# Designing a minibinder against a Kutzneria RES domain protein

Our target is a RES domain-containing protein from Kutzneria.

Target sequence: MRVRCVRAARVVDGVALEDSPWIRIGAEYVVISLMMDSNRRAMLQVVDEARPDPGWFDAEMFETTSTRIPPNWSARVRGTGVIEFAPARWLDDGFWERFYDDERVAVAVFREDLEVILSDSAFVDPHQGTGIEAPSG

Starting binder sequence: MSEVEEIFDQAIAYAKMTGDVRLGVRFLQKLLRKHIRELEEEGEEEAAEETREILEAARELLEILEEAARQ

Predicted structure:
């Protein structure tokens, strides 16, 4: 799933910004996970393909450029009614705590699942063309 | 708008979305550590030191919140 930033906004109140050092208007990003709440607000976890440092941003900052769902996504409903879409291992209890604490195993799991998403995002469905573009193994 | 203010705004929005203040403070700490690295790479040593002081305060806040949750 890929998106393009069409506006920069303050994530706390939605006030428009002209530009931000964290997200650039016109740039395209890969969506690696998302959350939606019962108030129809969504946040996207995105990475820049050149620098895969994840950040959480309001979905209203973007317009979708590819609706392809990452192959390793699963879904969970939190007790507050928030729906999460992410790689299944990231949905395990305590994962984000360990990842934000820079625990080596959690960081490795994050990188492994991120690589699956990035590879899928770069590799268009092999049946769209002739299938000649498949990476040589 | 300062990059630290944007980091706080992101962490607050994340805490609100998840409903978990302690998780939000952990996310804040990770964002601050990343920002410190970027400032060091750019040679911005004064800004990096100021950001380290903020990170220390965030670590102390998490300890307080975790102590409160045990009671």
């Amino acid at each position: 799933m890929r998106v393009r930033c069409v506006r920069a906004a303050r994530v706390v109140d939605g006030v428009a910004l002209e530009d931000s050092p964290w997200i650039r208007i016109g740039a395209e990003y890969v969506v690696i996970s998302l959350m939606m709440d019962s108030n129809r607000r969504a946040m996207l976890q995105v990475v820049d393909e050149a620098r895969p440092d994840p950040g959480w941003f309001d979905a209203e900052m973007f317009e979708t450029t590819s609706t392809r769902i990452p192959p390793n996504w699963s879904a969970r409903v939190r007790g507050t009614g928030v729906i999460e879409f992410a790689p299944a291992r990231w949905l395990d209890d305590g994962f984000w705590e360990r990842f934000y604490d820079d625990e080596r195993v959690a960081v490795a799991v994050f990188r492994e699942d991120l690589e699956v998403i990035l590879s899928d995002s770069a590799f268009v469905d092999p049946h769209q063309g002739t299938g000649i573009e498949a990476p040589s193994g | 708008m300062s990059e630290v203010e944007e980091i706080f705004d992101q962490a607050i929005a994340y805490a609100k979305m998840t409903g978990d203040v302690r998780l939000g403070v952990r996310f804040l700490q990770k964002l601050l550590r990343k920002h410190i690295r970027e400032l060091e790479e750019e040679g911005e040593e004064e800004a990096a030191e100021e950001t380290r002081e903020i990170l220390e305060a965030a670590r102390e806040l998490l300890e307080i919140l975790e102590e409160a949750a045990r009671q």

All the structures and binding effects here are computed, and however plausible they look, none has been measured.

1. We begin with F27Y/K34S, which is expected to be a stronger binder than the start. Both changes sit in the binder's helix 2. Y27 keeps the phenylalanine's packing against target W56 and Y100, and its hydroxyl adds a hydrogen bond to the W56 backbone. At position 34, serine hydrogen-bonds to target D53, where lysine only rested against it. Either new bond could explain the gain. This design becomes the incumbent, the running best on which we build.

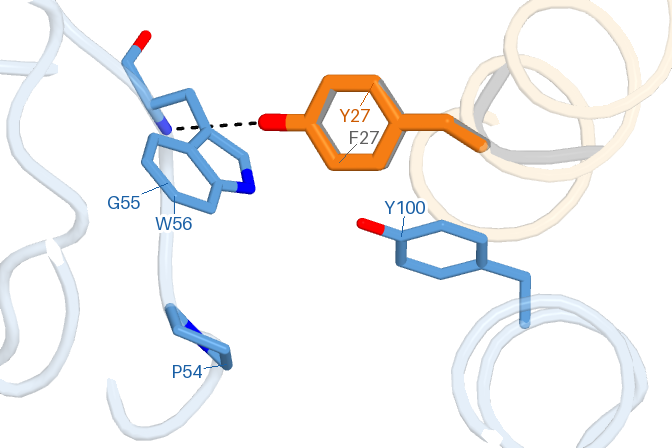
F27Y beside target W56 and Y100, with the old side chain gray, the new one orange and target residues blue. Throughout, dashed lines are the polar contacts of just the one model drawn; only those that persist from model to model count as bonds in the text.

2. D9E/S34P is a much poorer predicted binder than the incumbent. Before the changes, D9 in helix 1 grazes target R10 and V12, and binder S34 bonds to target D53. Afterward, the binder cannot be placed reliably. Proline lacks serine's hydroxyl and tends to break helices, so it is a natural suspect, though the longer acid at position 9 may contribute.

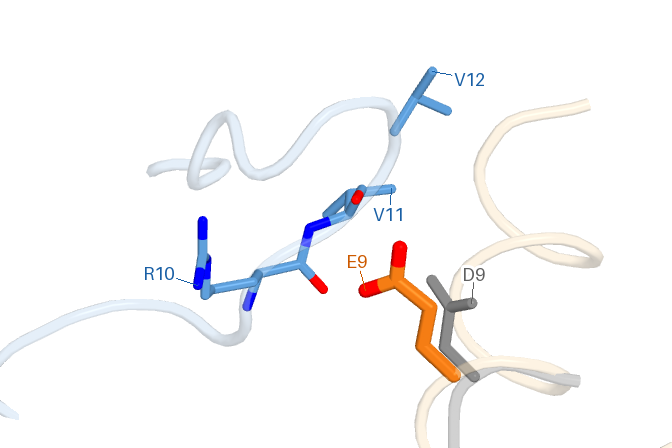
D9E with target R10, V11 and V12.

3. With E3D/L31I, predicted binding is about the same. In helix 1, the shorter D3 keeps contact with target P21 and adds W22, while in helix 2, I31 loses the leucine's contact with that tryptophan. Binder A13 also picks up target M43. The gains and the loss may cancel, and the incumbent stays.

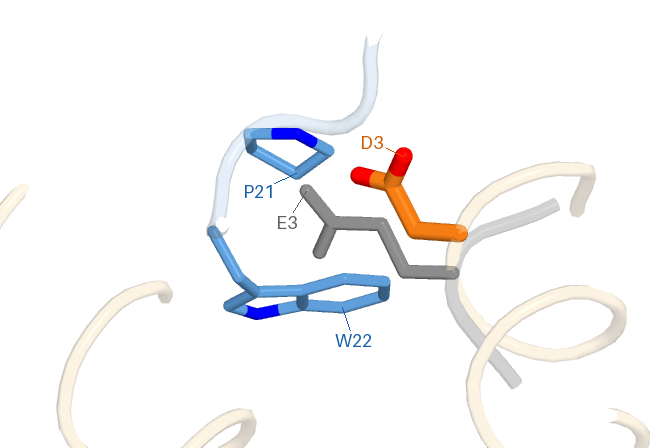
E3D next to target P21 and W22.

4. R26K/R37I, both in helix 2, is expected to be a far weaker binder. The incumbent's R26 lies against target E97 and Y100 and forms a salt bridge with D101, while its R37 pairs with target D53. The variant has no dependable pose. Isoleucine removes a charge and lysine shortens the reach of another, which plausibly suits this acidic surface less well.

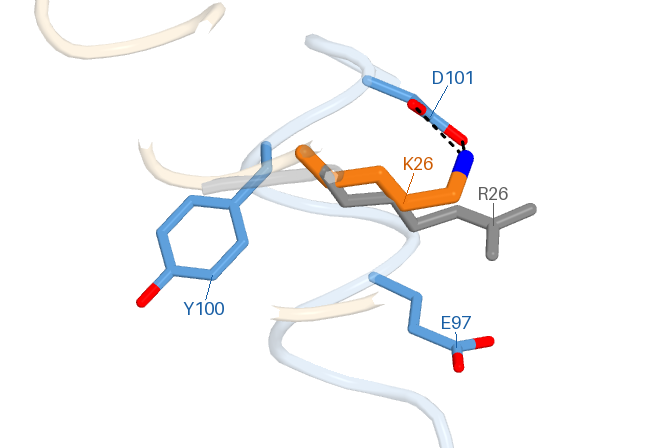
R26K among target E97, Y100 and D101.

5. T18L/S34K gives a poorer predicted binder. Binder T18, at the end of helix 1, touches target M35, and binder S34 bonds to target D53. The variant docks differently, with neither new residue holding a consistent contact. Larger side chains may fit these sites less well, but we cannot say which one moves the binder.

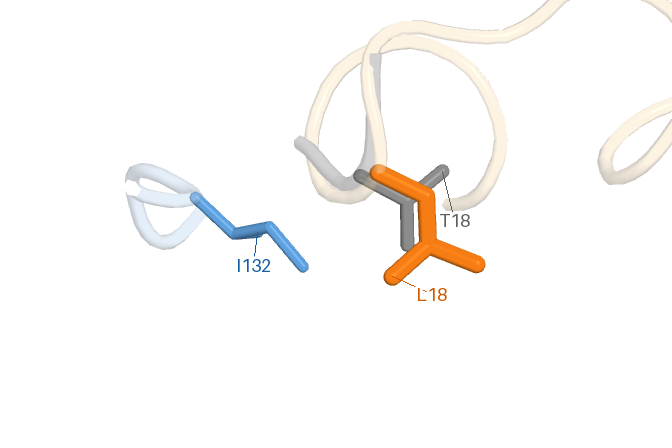
T18L near target I132, with the old binder laid onto the new pose.

6. Next comes M17N/Y27S/E38F, a much poorer predicted binder. In the incumbent, M17 of helix 1 nestles among target M35, D37, A42 and M43. In helix 2, Y27 engages target W56 and Y100, and binder E38 makes a salt bridge with target R51. No trustworthy complex emerges, perhaps because a greasy side chain, an aromatic ring and a charge pair are too much to surrender together.

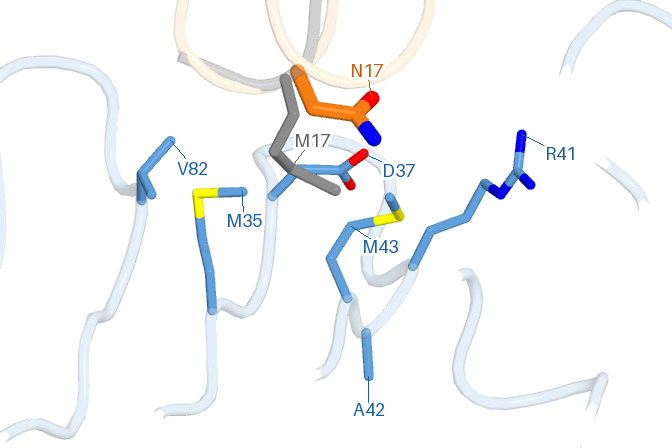
M17N with target M35, D37, A42 and M43.

7. E6D/I7L is expected to bind about as well as the incumbent. In helix 1, D6 rests on target P21, where glutamate only brushed target L17, S20 and W22. Leucine at position 7 covers target W22 as isoleucine did, and binder A13 gains target M43. Both changes preserve side-chain character, which may explain the tie. Neither is kept.

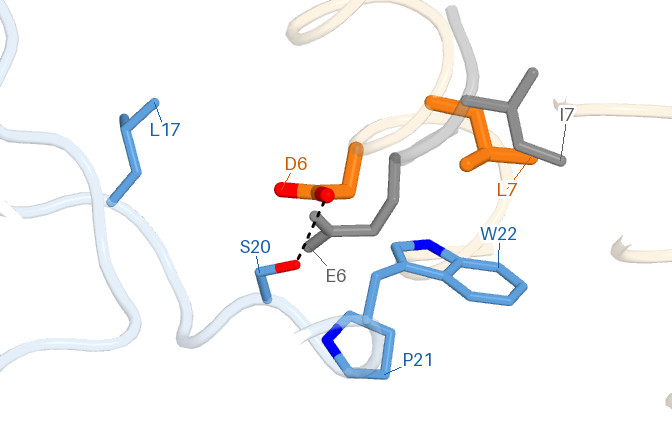
E6D/I7L beside target L17, S20, P21 and W22.

8. For I12F/Y14F/L23Q/Y27F, the prediction is a far weaker binder. The incumbent's I12 has no regular partner, but its L23 lies against target W96, E97 and Y100. Its Y14 and Y27 both contact target W56 and Y100, hydrogen-bonding to Y100 and the W56 backbone respectively. Phenylalanine cannot make those bonds, and glutamine brings polarity to a largely aromatic patch. Any of this could matter, and the variant's placement is too uncertain to tell us more.

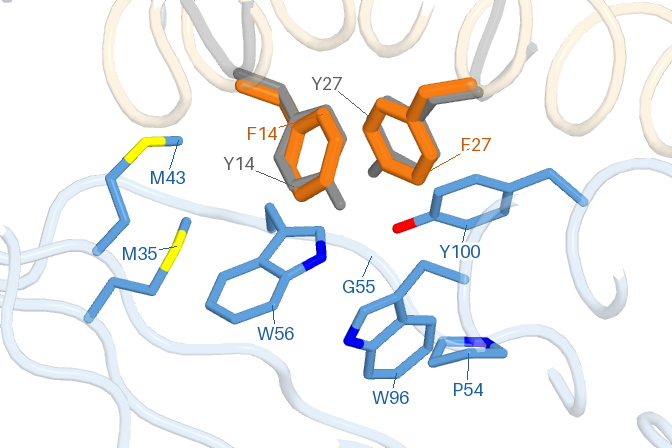
Y14F/Y27F around target W56 and Y100, with the variant laid onto the earlier design's pose.

9. E6A/Q10N, both in helix 1, is a better predicted binder. Binder Q10 lies against target W22 and F57. The shorter asparagine keeps W22, gives up F57 and hydrogen-bonds to the target's W56 backbone. Meanwhile, A6 settles against target P21, replacing a loosely engaged glutamate. A well-placed amide is an appealing explanation, though the alanine may share the credit. Both changes enter the incumbent.

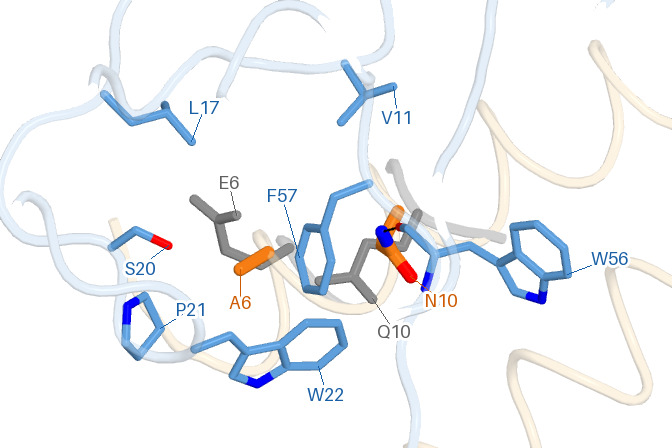
E6A/Q10N with target P21, W22, W56 and F57.

10. S2T/A13G/M17S is expected to be a much weaker binder. All three lie in helix 1, and position 2 has no lasting contact before or after. G13 loses alanine's packing on target V11 and only skims M43. S17 retains target M43 but gives up methionine's contacts with M35, D37, R41 and A42. Shrinking residues on adjacent turns may leave too little packing in this particular design.

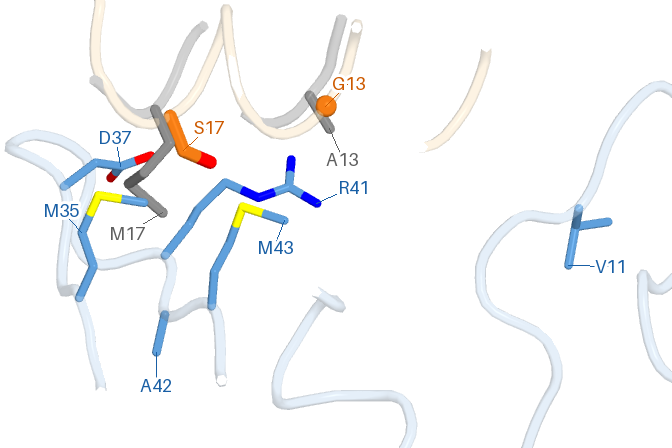
A13G/M17S near target V11, M35, D37 and M43.

11. M1S/K16I/M17S makes a better predicted binder and becomes the incumbent. This time S17 hydrogen-bonds to target D37 as well as touching M43. At the binder's N-terminus, S1 drops methionine's contacts with target R10 and L17. In helix 1, I16 loses a faint contact with target V12, and binder Y14 leaves target M35. The new bond may offset these losses, but since M17S also appears in trial 10, its value seems to depend on its company.

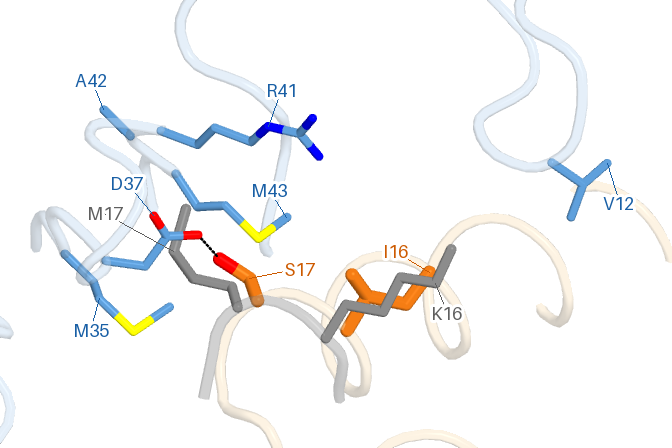
K16I/M17S with target V12, M35, D37 and M43.

12. With N10I/I12E/L23K, we expect a far weaker binder. I10 touches target W22 and F57 but cannot make asparagine's bond to the W56 backbone. K23 forms a salt bridge with target E97, yet abandons leucine's packing on W96 and Y100. Binder position 12 stays disengaged. A new charge pair apparently does not repay the lost hydrogen bond and nonpolar contact.

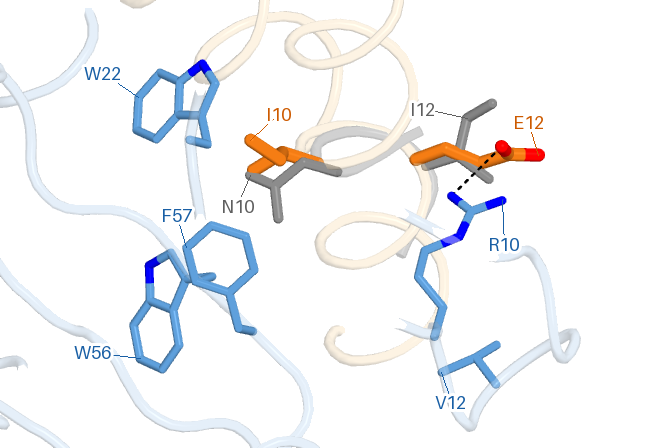
N10I/I12E beside target V12, W22, W56 and F57.

13. S2T/A68L leaves predicted binding essentially unchanged. Position 2 in helix 1 and position 68 in helix 3 have no persistent target contact in either version, which fits the result. Binder Y14 regains target M35 without evident benefit, and we keep the incumbent.

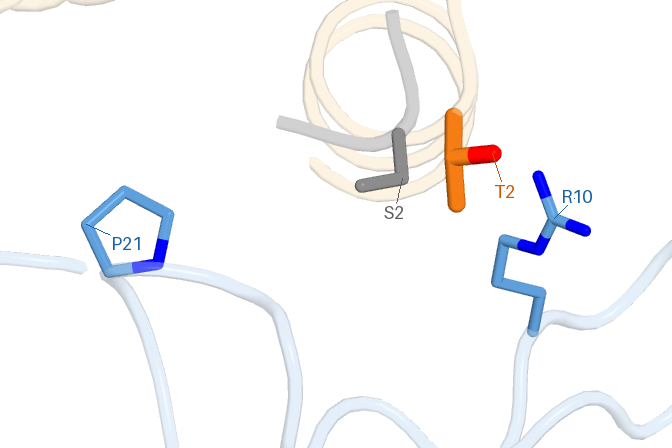
S2T with target R10 and P21.

14. D9N/R33T is a much poorer predicted binder. In this incumbent, D9 lies against target R10 and V11 and hydrogen-bonds to the backbone of V11 and V12. R33, in helix 2, bonds to the target's Y100 backbone and pairs with D102. Neither replacement holds a contact, and binder I7 and N10 also slip off target W22. The original residues may pin the helices in place, although this trial cannot separate their roles.

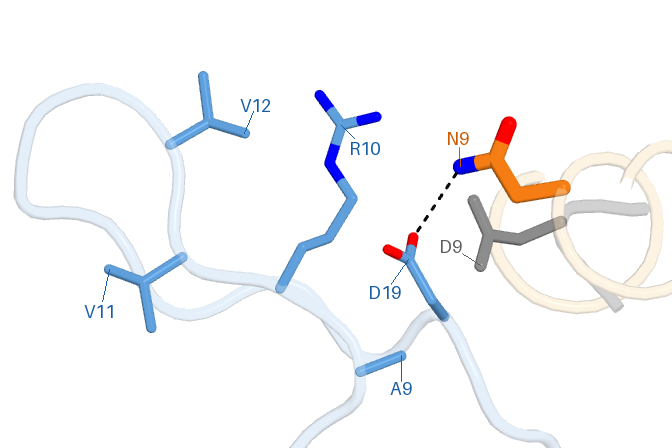
D9N alongside target A9, R10, V11 and V12.

15. A13G/R22A comes out roughly level with the incumbent in predicted binding and is not kept. Position 22, in helix 2, has no stable partner either way. G13 trades packing on target V11 for glancing contact with V11 and V12. Nearby, binder Y14 gains target M35, and binder S17 shifts its packing from target M43 to D37. The methyl group at position 13 seems dispensable here.

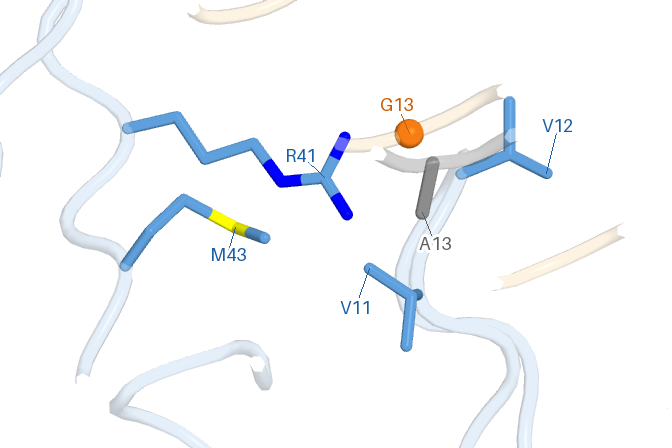
A13G near target V11, V12 and M43.

16. I7V/L23R/R33N/E38D is expected to be a much weaker binder. Every change alters a contact residue: I7 meets target W22, L23 meets the target's W96, E97 and Y100, R33 holds target Y100 and D102, and E38 pairs with target R51. The variant finds no convincing placement. Shorter side chains may fail to reach their partners, and arginine, like glutamine and lysine earlier, may be too polar for position 23.

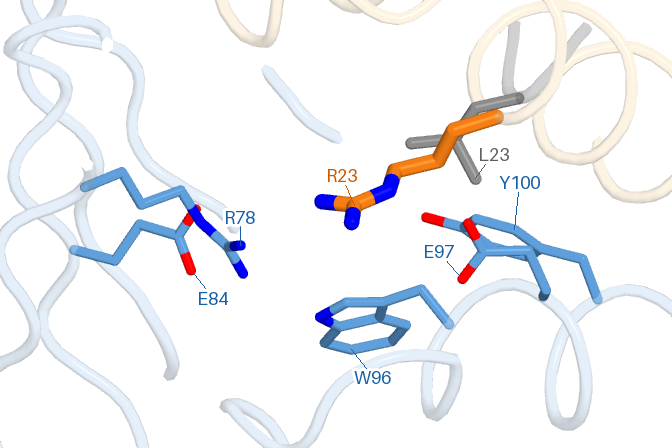
L23R among target W96, E97 and Y100.

17. S2T/F8L/A13G/V21P is a better predicted binder, and all four changes are carried forward. T2 gains a contact with target P21, while G13 exchanges packing on target V11 for a light touch on V11 and M43. Binder positions 8 and 21 remain without regular partners. Proline may suit the start of helix 2, but the contacts do little to explain the gain. Notice that the incumbent now contains every change from trial 10, with a very different result.

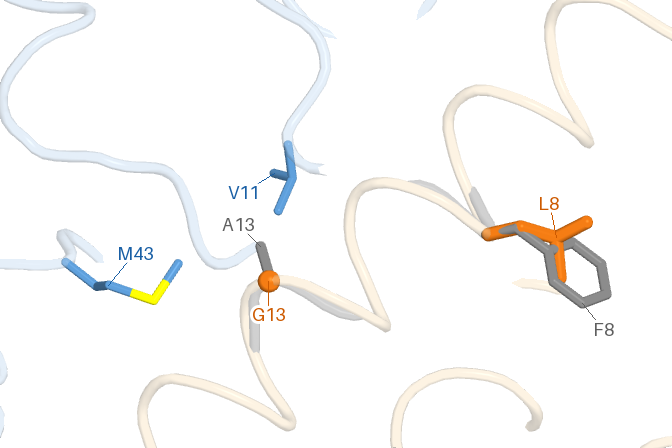
F8L/A13G with target V11 and M43.

18. I12E/S17A/R26V/E38N yields a far poorer predicted binder. A17 touches target M35 but loses M43 and the bond to D37. V26 keeps the packing on target E97 and Y100 without the salt bridge to D101, and N38 loses the bridge to target R51. Binder K30 also leaves target F99. There are gains: E12 rests on target V12, binder E3 and R22 pair with target R51 and E97 respectively, and binder D20 no longer sits near the like-charged E97. The lost polar contacts probably outweigh them.

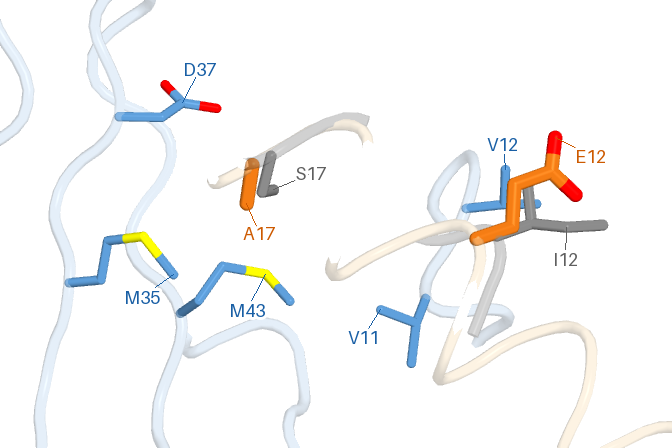
I12E/S17A beside target V12, M35, D37 and M43.

The best design overall comes from trial 17. It is expected to be a much stronger binder than the start, and its interface is modelled with confidence. It carries M1S/S2T/E6A/F8L/Q10N/A13G/K16I/M17S/V21P/F27Y/K34S.

Final binder sequence: STEVEAILDNAIGYAISTGDPRLGVRYLQKLLRSHIRELEEEGEEEAAEETREILEAARELLEILEEAARQ

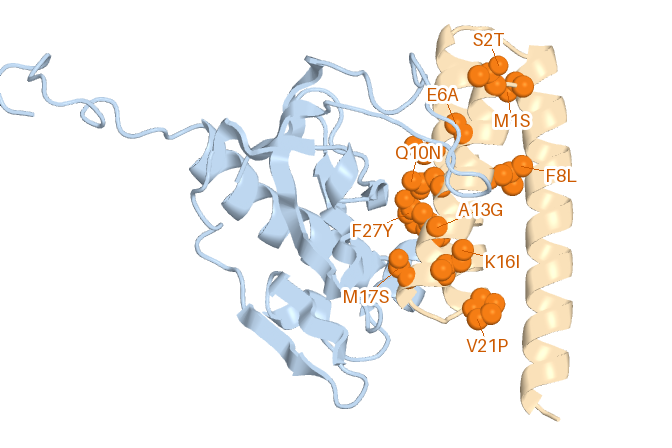
The whole final complex, with the target pale blue, the binder pale orange and side chains that differ from the start as orange spheres.

So what does this target want? The predictions favor an interface carried by helices 1 and 2, centered on side chains that both pack and hydrogen-bond. Tyrosines at binder positions 14 and 27 meet target W56 and Y100, and a leucine at 23 covers target W96 and Y100. Short polar residues suit the target's exposed backbone: aspartate at 9 for target V11 and V12, and asparagine at 10 for target W56. Small residues at binder positions 2 and 6 fit against target P21.

Around that center, the predictions favor matching the target's charges. Binder R26, K30 and R33 supply long, positive side chains for target D101 and D102, while binder E38 answers target R51. Serines at 17 and 34 offer hydroxyls to target D37 and D53, though the benefit at 17 depends on the surrounding sequence.

The predictions disfavor designs that put a polar residue at 23 or a proline at 34, strip the tyrosine hydroxyls, give up the backbone bonds at 9 and 10, or shorten or neutralize the salt-bridging side chains. Because the changes always come in groups, each of these preferences is an inference, to be checked again in any new sequence.